# A nanobody against a PPC domain protein

A histidine sat on one strand of the target, close to a methionine, a tyrosine, a phenylalanine and a second histidine, forming a patch both greasy and able to hydrogen-bond. The target was a PPC domain-containing protein from unclassified Elusimicrobiota, possibly a single domain of it. All structures and binding changes here were predicted by computation, and none was observed experimentally.

Target: MRFKKDDSRYFLKLERGEDVLEALLRFAGETGVVSGSLTGIGAVADPVIGYYDLARKAYLRHELRGEYEVVSLTGSLSESEGRPMPHLHVVLSGPDGAARAGHLFSARVSLTLEAAFQSYPWPLVRKPDPDTGLKLLDLP

Starting nanobody: QVQLVESGGGLVQPRGSLRLSCAASGFINGYSELSWYRQAPGKEREMVSTISLFWPDTNYSDSVKGRFTISRDNAKNTVYLHMNSLKPEDTAVYYCNARPSRGGPWGQGTQVTVSS

Modelled complex:
């Protein structure tokens, strides 16, 4: 993973073989950013995505095989209990052109992935929410 | 970067229970998932269970679903595998691994032996 910085803005290039979430977490550790938002495009292999079933308070997990275009990657970096916490959603397109979308758990960069990241100087804190079973943003 | 140490294995009777621990040290903020694997003598290493470090998401192989439970204690940087209703087929060395280290160096693991 490589990046260029312009003030609070970064442009990232993730390289083949890197995991998307791991690369973002490494980026946060190297730069000291505590919060932000990102958008990106690229290509990944063997992505794992999900849909949150609120009634069960659990994800429906989909493990996809093969290579996919990352038509859209969007999300945030926040923190929970002092740890950086990425939250990413994707729209993926396979060789058949069909879209698959959801919460991103993992994906390996298959060619390249490029992303614009906007940082903030203050933390975005998440707290457990009993009604949903998720850690939700706690904005004042 | 992250270092993982397995413990809690032993000899157990069929239908017995054990709790395995995977203690993490070093830079754990670089990883999003932790998995338990096992390897029986003469067999390939296989995934047993996975837990997200961020989201309420767990996964189990079909052979252990309903009998094993993965959980985490973030304050201790520790992930647990609660093994119930143990069978002789569960006899293996159990390893933990963090994503994305799929084929990286494996520790010594922890031996689980279920008597027949």
């Amino acid at each position: 993973m490589r990046f260029k910085k312009d003030d609070s803005r970064y442009f990232l290039k993730l390289e083949r073989g890197e995991d998307v979430l791991e690369a973002l977490l490494r980026f946060a550790g190297e730069t000291g950013v505590v919060s932000g938002s990102l958008t990106g495009i690229g290509a990944v292999a063997d992505p794992v995505i999900g849909y949150y079933d609120l009634a069960r308070k659990a994800y429906l997990r989909h493990e996809l095989r093969g290579e996919y275009e990352v038509v859209s990657l969007t999300g945030s970096l926040s923190e929970s209990e002092g740890r950086p916490m990425p939250h990413l959603h994707v729209v993926l397109s396979g060789p058949d052109g069909a879209a698959r979308a959801g919460h991103l758990f993992s994906a390996r960069v298959s060619l390249t992935l490029e992303a614009a990241f906007q940082s903030y100087p203050w933390p975005l804190v998440r707290k457990p929410d009993p009604d949903t079973g998720l850690k939700l943003l706690d904005l004042p | 970067q992250v270092q993982l140490v397995e413990s809690g294995g032993g000899l157990v009777q069929p239908r017995g229970s054990l709790r395995l621990s995977c203690a993490a040290s070093g830079f754990i903020n670089g990883y999003s998932e932790l998995s338990w694997y096992r390897q029986a003598p003469g067999k390939e290493r296989e995934m047993v269970s996975t837990i997200s470090l961020f989201w309420p998401d767990t996964n189990y192989s079909d052979s252990v679903k309903g009998r094993f439970t993965i959980s985490r204690d973030n304050a201790k940087n520790t992930v647990y595998l609660h093994m119930n209703s143990l069978k002789p087929e569960d006899t293996a060395v159990y390893y933990c691994n963090a994503r994305p280290s799929r084929g990286g160096p494996w520790g010594q693991g922890t031996q689980v032996t279920v008597s027949s």

Numbering ran sequentially along each chain, without an antibody scheme. That histidine was target H103, and it was hydrogen-bonded to binder W55. Each candidate was made from, and compared with, the template, meaning the best design so far. Edits always refer to the binder.

## CDR2 and the aromatic patch

L53D was predicted to weaken binding severely. Binder L53, in CDR2, had only grazed target R83, and the aspartate variant had no reliable docked structure. So light a contact did not explain the loss, although the loop may have needed a nonpolar side chain to hold its shape.

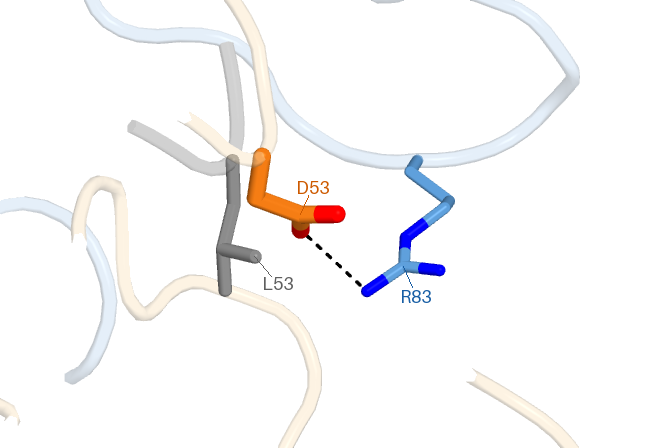
L53D near target R83, with the old side chain gray, the new one orange and target residues blue. Here and below, any dashes link polar atoms that lie close in one sampled model; the text goes by what most predictions agree on, which may be fewer bonds.

The I28Y/P56I variant was expected to lose a great deal of affinity. I28, in CDR1, had brushed target R83, while P56, in CDR2, had rested against target Y59 and L134. No convincing complex formed. Removing proline's backbone constraint may have mattered, but the edits were not separated.

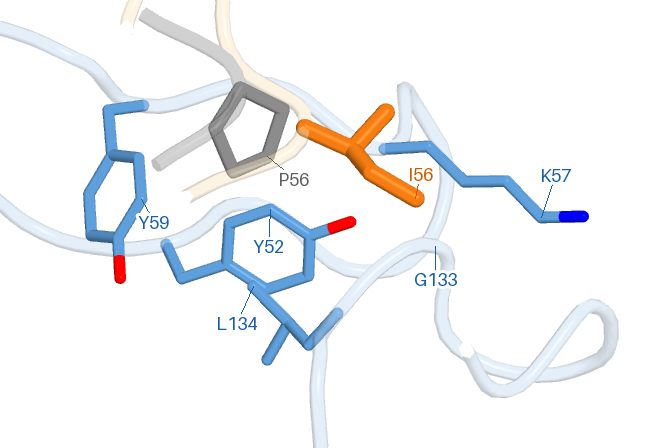
P56I among target Y52, Y59 and L134.

The computed call for S32F/F54N/D57K was a large loss. Binder S32 had contacted target L21, F54 had covered target L25, M85 and P86, and D57 had formed a salt bridge with target R61. The variant could not be placed reliably. Losing a hydrophobic ring and reversing a paired charge were both plausible causes.

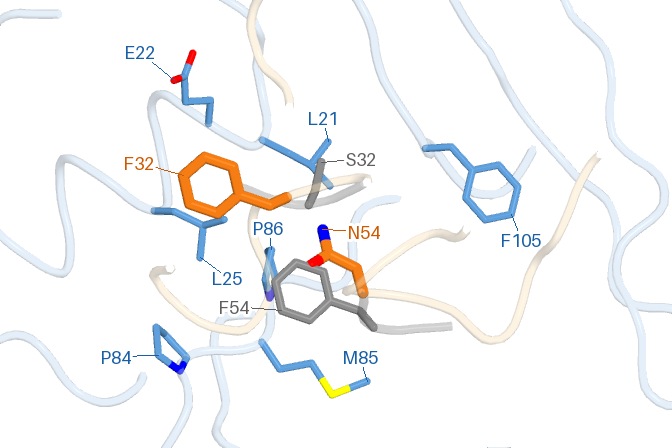
F54N and S32F laid onto the template's pose, near target L21, L25, M85 and P86.

The modelled interaction of G30S/W55F lost strength against the template. Position 30 skimmed target E22 and L25 either way. F55 kept the tryptophan's packing against target Y59, M85, H87, H103 and F105 but, lacking the indole NH, gave up the H103 hydrogen bond. That may have outweighed new contacts from binder F54 to target P84 and binder N74 to target E81.

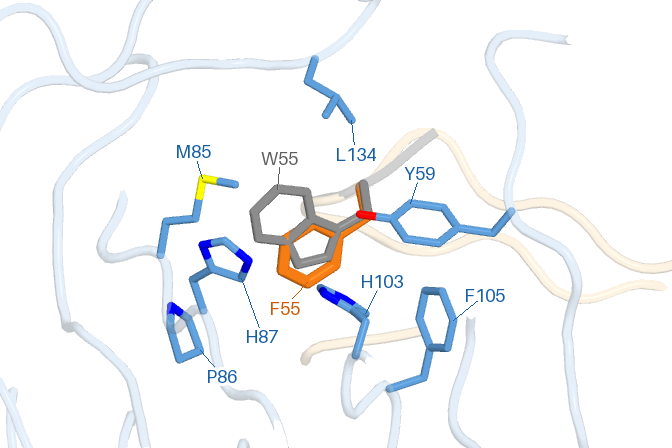
W55F among target Y59, M85, H87, H103 and F105.

F54L/P56Y probably bound less strongly, according to the prediction. It replaced two neighbours of W55, which had packed on the target's M85/P86 stretch and its Y59/L134 pair, and it yielded no trustworthy pose.

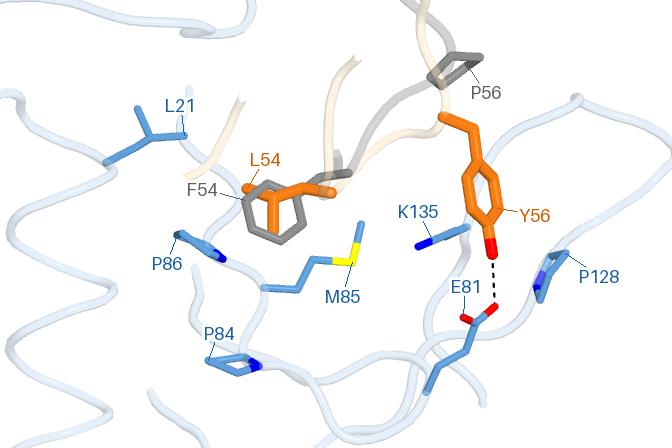
F54L and P56Y with target P84, M85, P86 and K135.

With F54L alone, predicted affinity was essentially unaltered. The leucine exchanged target L25, M85 and P86 for packing against target R83, which binder N29 also reached. A smaller hydrophobe was therefore tolerated, pointing to P56Y as the liability in the preceding pair. The starting design remained the template.

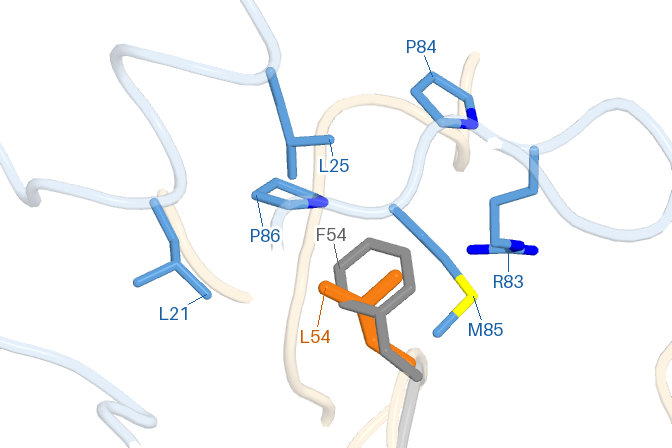
F54L near target L25, R83, M85 and P86.

## CDR1, CDR3 and the helix

S32N/E33Q was predicted to strengthen binding. N32 kept the contact with target L21, and its amide added a hydrogen bond to the backbone of target F105. Q33 gave up the glutamate's salt bridge with target R61 and lay lightly against target F105 and S106, while binder N29 gained packing on target R83. The new hydrogen bond may have helped, though neither edit was isolated. This candidate became the template.

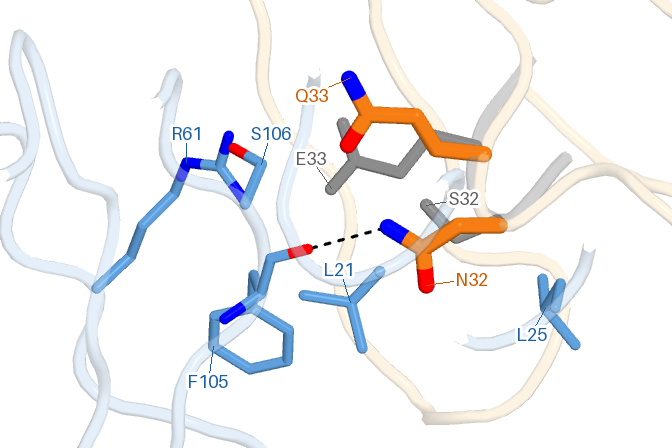
S32N and E33Q with target L21, R61, F105 and S106.

The Y31L variant was expected to gain affinity. The CDR1 tyrosine had scarcely reached target L25, whereas L31 hydrogen-bonded to target R83 through its backbone. The smaller side chain presumably let the loop settle differently, even though binder R72 again came near the like-charged target K135. Y31L was carried forward.

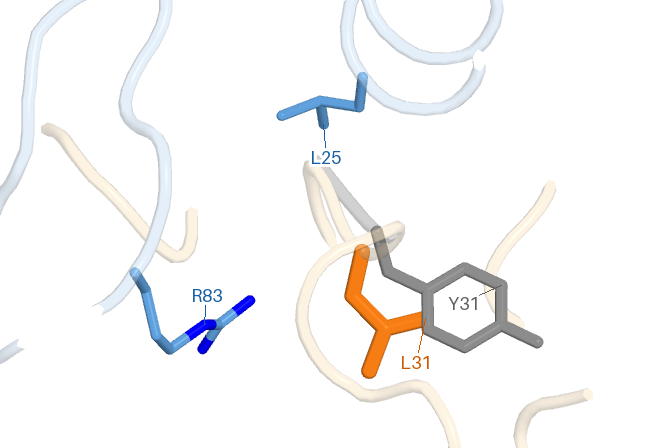
Y31L near target L25 and R83.

The computed call for A98G was no real change. Both residues at this CDR3 position only grazed target E22. Binder F54 lost its packing on target L25 at no evident cost.

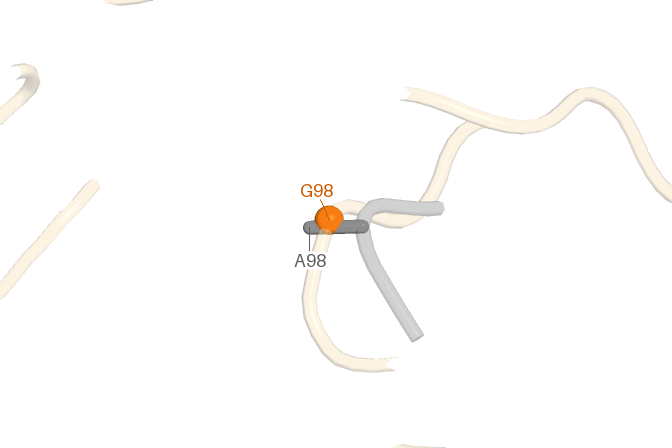
A98G, with no target residue close enough to draw.

The modelled interaction of A98V roughly kept the template's strength. Valine made the same faint contact with target E22, suggesting that modest size changes mattered little here. Alanine stayed.

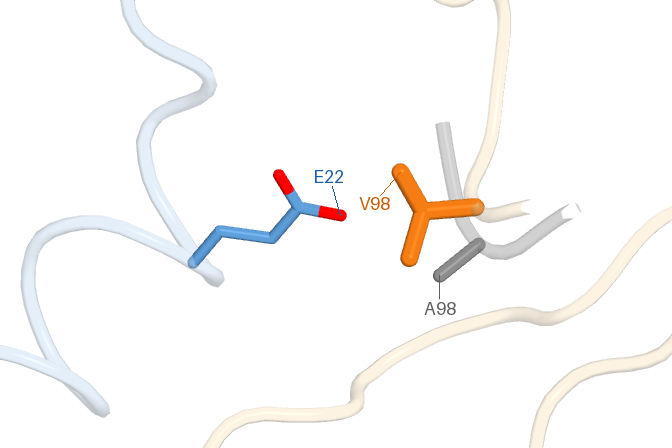
A98V near target E22.

N32Y/L53V/R99F probably bound more strongly, by the prediction. Y32 gave up the bond to the target F105 backbone, but spread against target D19, L21, E22, L25 and S106 and hydrogen-bonded to D19. Tyrosine seemed suited to this mixed surface, offering a ring to the helix leucines and a hydroxyl to the loop aspartate. F99 packed against target E22, which the arginine had hardly reached, and V53 remained peripheral, near target R83 and K135.

CDR3 engaged further, as binder S101 hydrogen-bonded to target D19 and, through its backbone, to target R108, and binder R102 formed a salt bridge with target E22. Binder F54 lost contact with target L25. The credit belonged to the three edits together, and all entered the template.

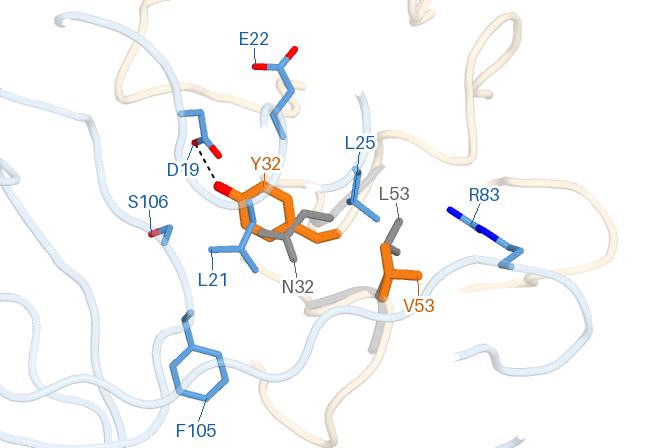
N32Y and L53V with target D19, L21, E22, L25 and R83.

For N29G/Y32A, predicted affinity was badly compromised. G29 barely reached target P84, where the asparagine had packed, and A32 retained only target L21. Binder S101 and R102 lost their bonds to target D19, R108 and E22 as well. This fitted the idea that the tyrosine helped seat CDR3, though N29G may have contributed.

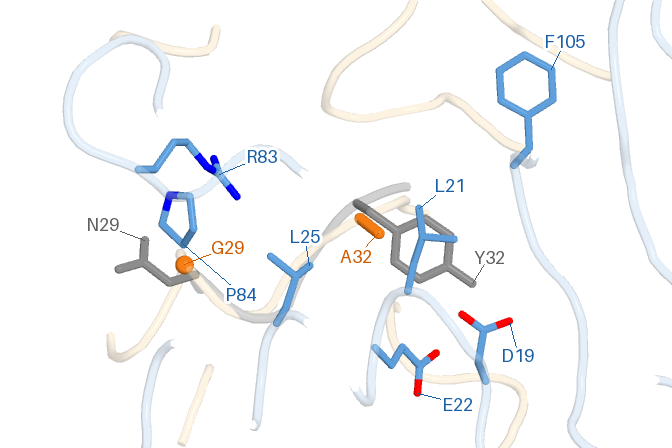
Y32A and N29G with target D19, L21, E22 and P84.

## The CDR1 edge and the charged flanks

I28K was predicted to weaken binding sharply. The isoleucine had only brushed target R83, and the lysine found no stable partner. Packing disappeared between binder N29 and F54 and target P84, and between binder Y32 and target S106. A positive charge near R83, or a disturbed CDR1, may have shifted the nanobody.

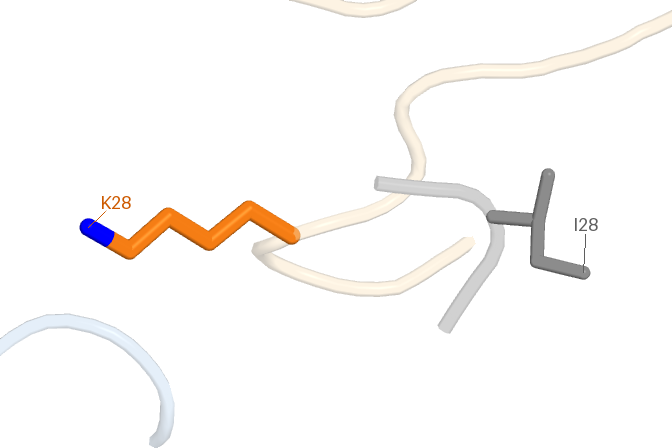
I28K, with the old binder laid onto the new pose and no target residue close enough to draw.

The F27L/F54N variant was expected to lose much of its affinity. L27 no longer held target R26, against which the ring had lain, and polar N54 kept only M85 of the target's nonpolar P84/M85/P86 stretch. Binder Y32 lost packing on target D19 and S106, and binder S101 lost its D19 bond. New packing of binder W55 on target L134 apparently could not compensate.

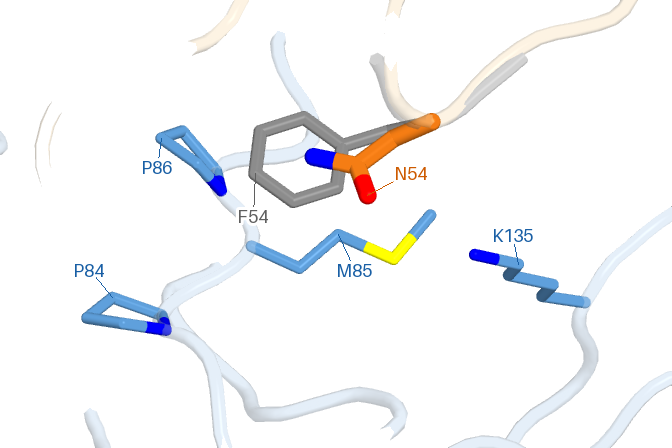
F54N beside target P84, M85 and P86.

The computed call for D57K/N59R was a heavy loss. In CDR2, D57 had paired with target R61, and N59 had packed against that arginine while hydrogen-bonding to target E63. No dependable complex emerged. Two positive side chains beside R61 were probably repelled, despite the nearby glutamate.

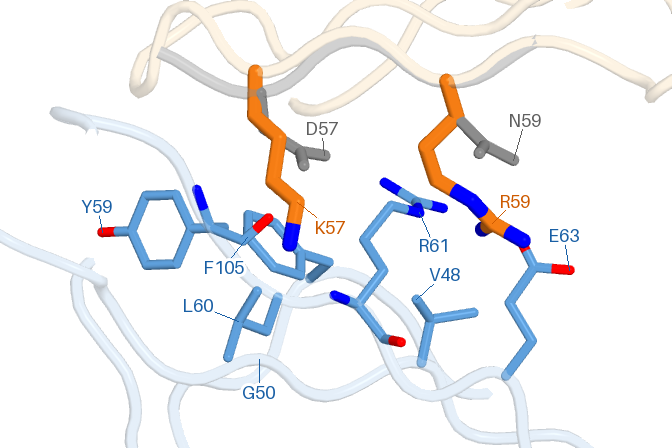
D57K and N59R laid onto the template's pose, near target R61, E63 and F105.

The modelled interaction of I28R was far weaker than the template's. The arginine grazed target P84 instead of R83. As with lysine, binder N29 lost target P84 and binder Y32 lost target S106, and here the bond from binder S101 to target D19 also broke. The two single edits suggested that a long positive side chain at position 28 unsettled contacts well beyond its own.

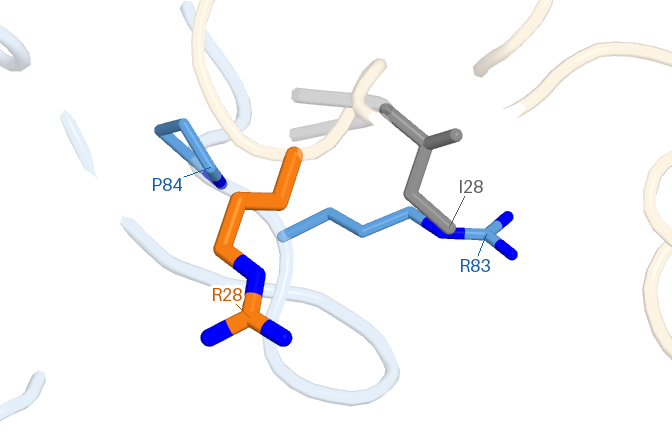
I28R near target R83 and P84, with the old binder laid onto the new pose.

N29K/P56L/D57T probably bound far less strongly, and the prediction offered no credible pose. The edits replaced the binder's asparagine on target P84, its proline against target Y52, Y59 and L134, and its aspartate paired with target R61. Their separate costs could not be assigned.

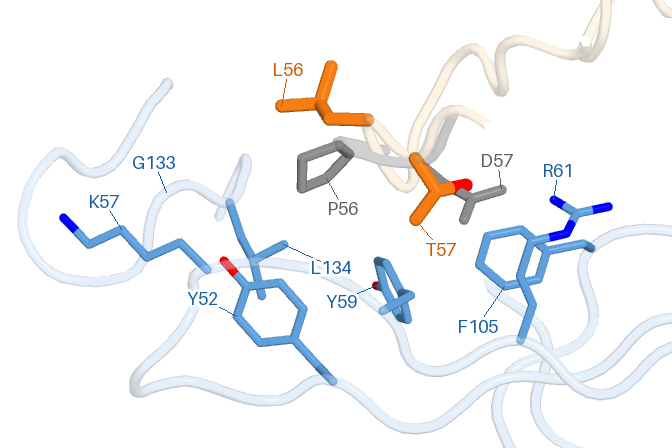
P56L and D57T laid onto the template's pose, near target Y52, Y59, R61 and L134.

For G30D/D57Y, predicted affinity was severely compromised. D30 lightly touched target L25 and R26. Y57 packed against target R61 and F105 but could not form the salt bridge, and binder K65 drew near the like-charged R61. Binder N59 gained a hydrogen bond to R61, while binder S101 traded target D19 and R108 for E22. The missing salt bridge was a likely contributor, though G30D was never tested alone.

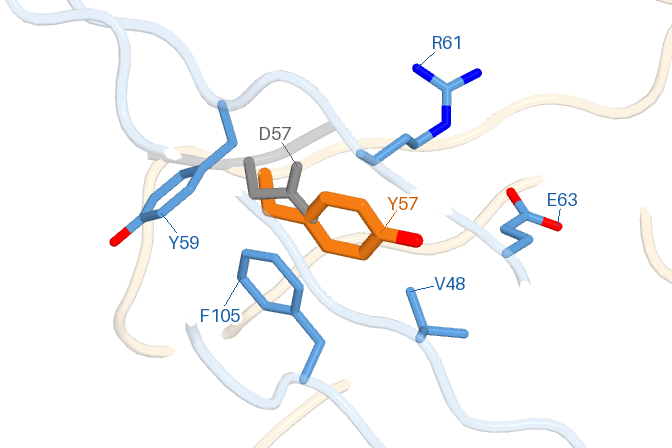
D57Y with target Y59, R61, E63 and F105.

## What the target wanted

The best design was the N32Y/L53V/R99F candidate, which differed from the start by Y31L/S32Y/E33Q/L53V/R99F. It had a confidently modelled interface and was predicted to bind far better than the starting nanobody.

Final nanobody: QVQLVESGGGLVQPRGSLRLSCAASGFINGLYQLSWYRQAPGKEREMVSTISVFWPDTNYSDSVKGRFTISRDNAKNTVYLHMNSLKPEDTAVYYCNAFPSRGGPWGQGTQVTVSS

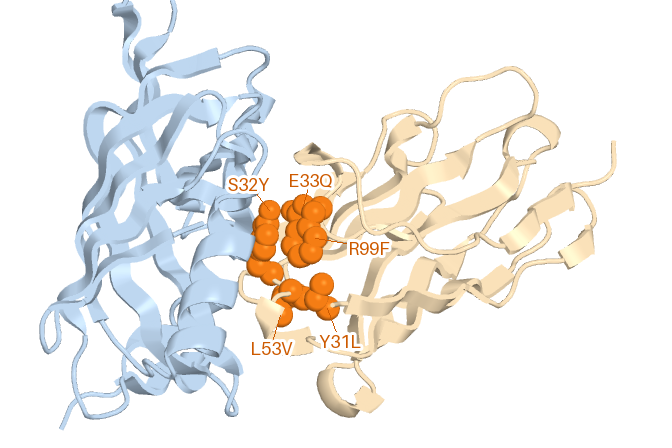
The final complex, with the target pale blue, the binder pale orange and side chains that differ from the start as orange spheres.

In CDR2, the predictions favored tryptophan at 55 to fill the aromatic patch and hydrogen-bond to target H103, with a hydrophobe at 54 and proline at 56. They also favored aspartate at 57 opposite target R61, and asparagine at 59 reaching target E63.

Around the helix, they favored tyrosine at 32, spanning target D19, L21, E22 and L25, together with binder F99, S101 and R102. Leucine was preferred to tyrosine at 31, binder F27 and N29 supplied packing at the edge, and position 98 accepted glycine, alanine or valine.

The clearest things to avoid were a positive charge at 28 and aspartate at 53, even though both positions hardly touched the target. Every candidate that replaced binder P56 or D57, or put asparagine at 54, was also predicted to bind worse, though always alongside other edits.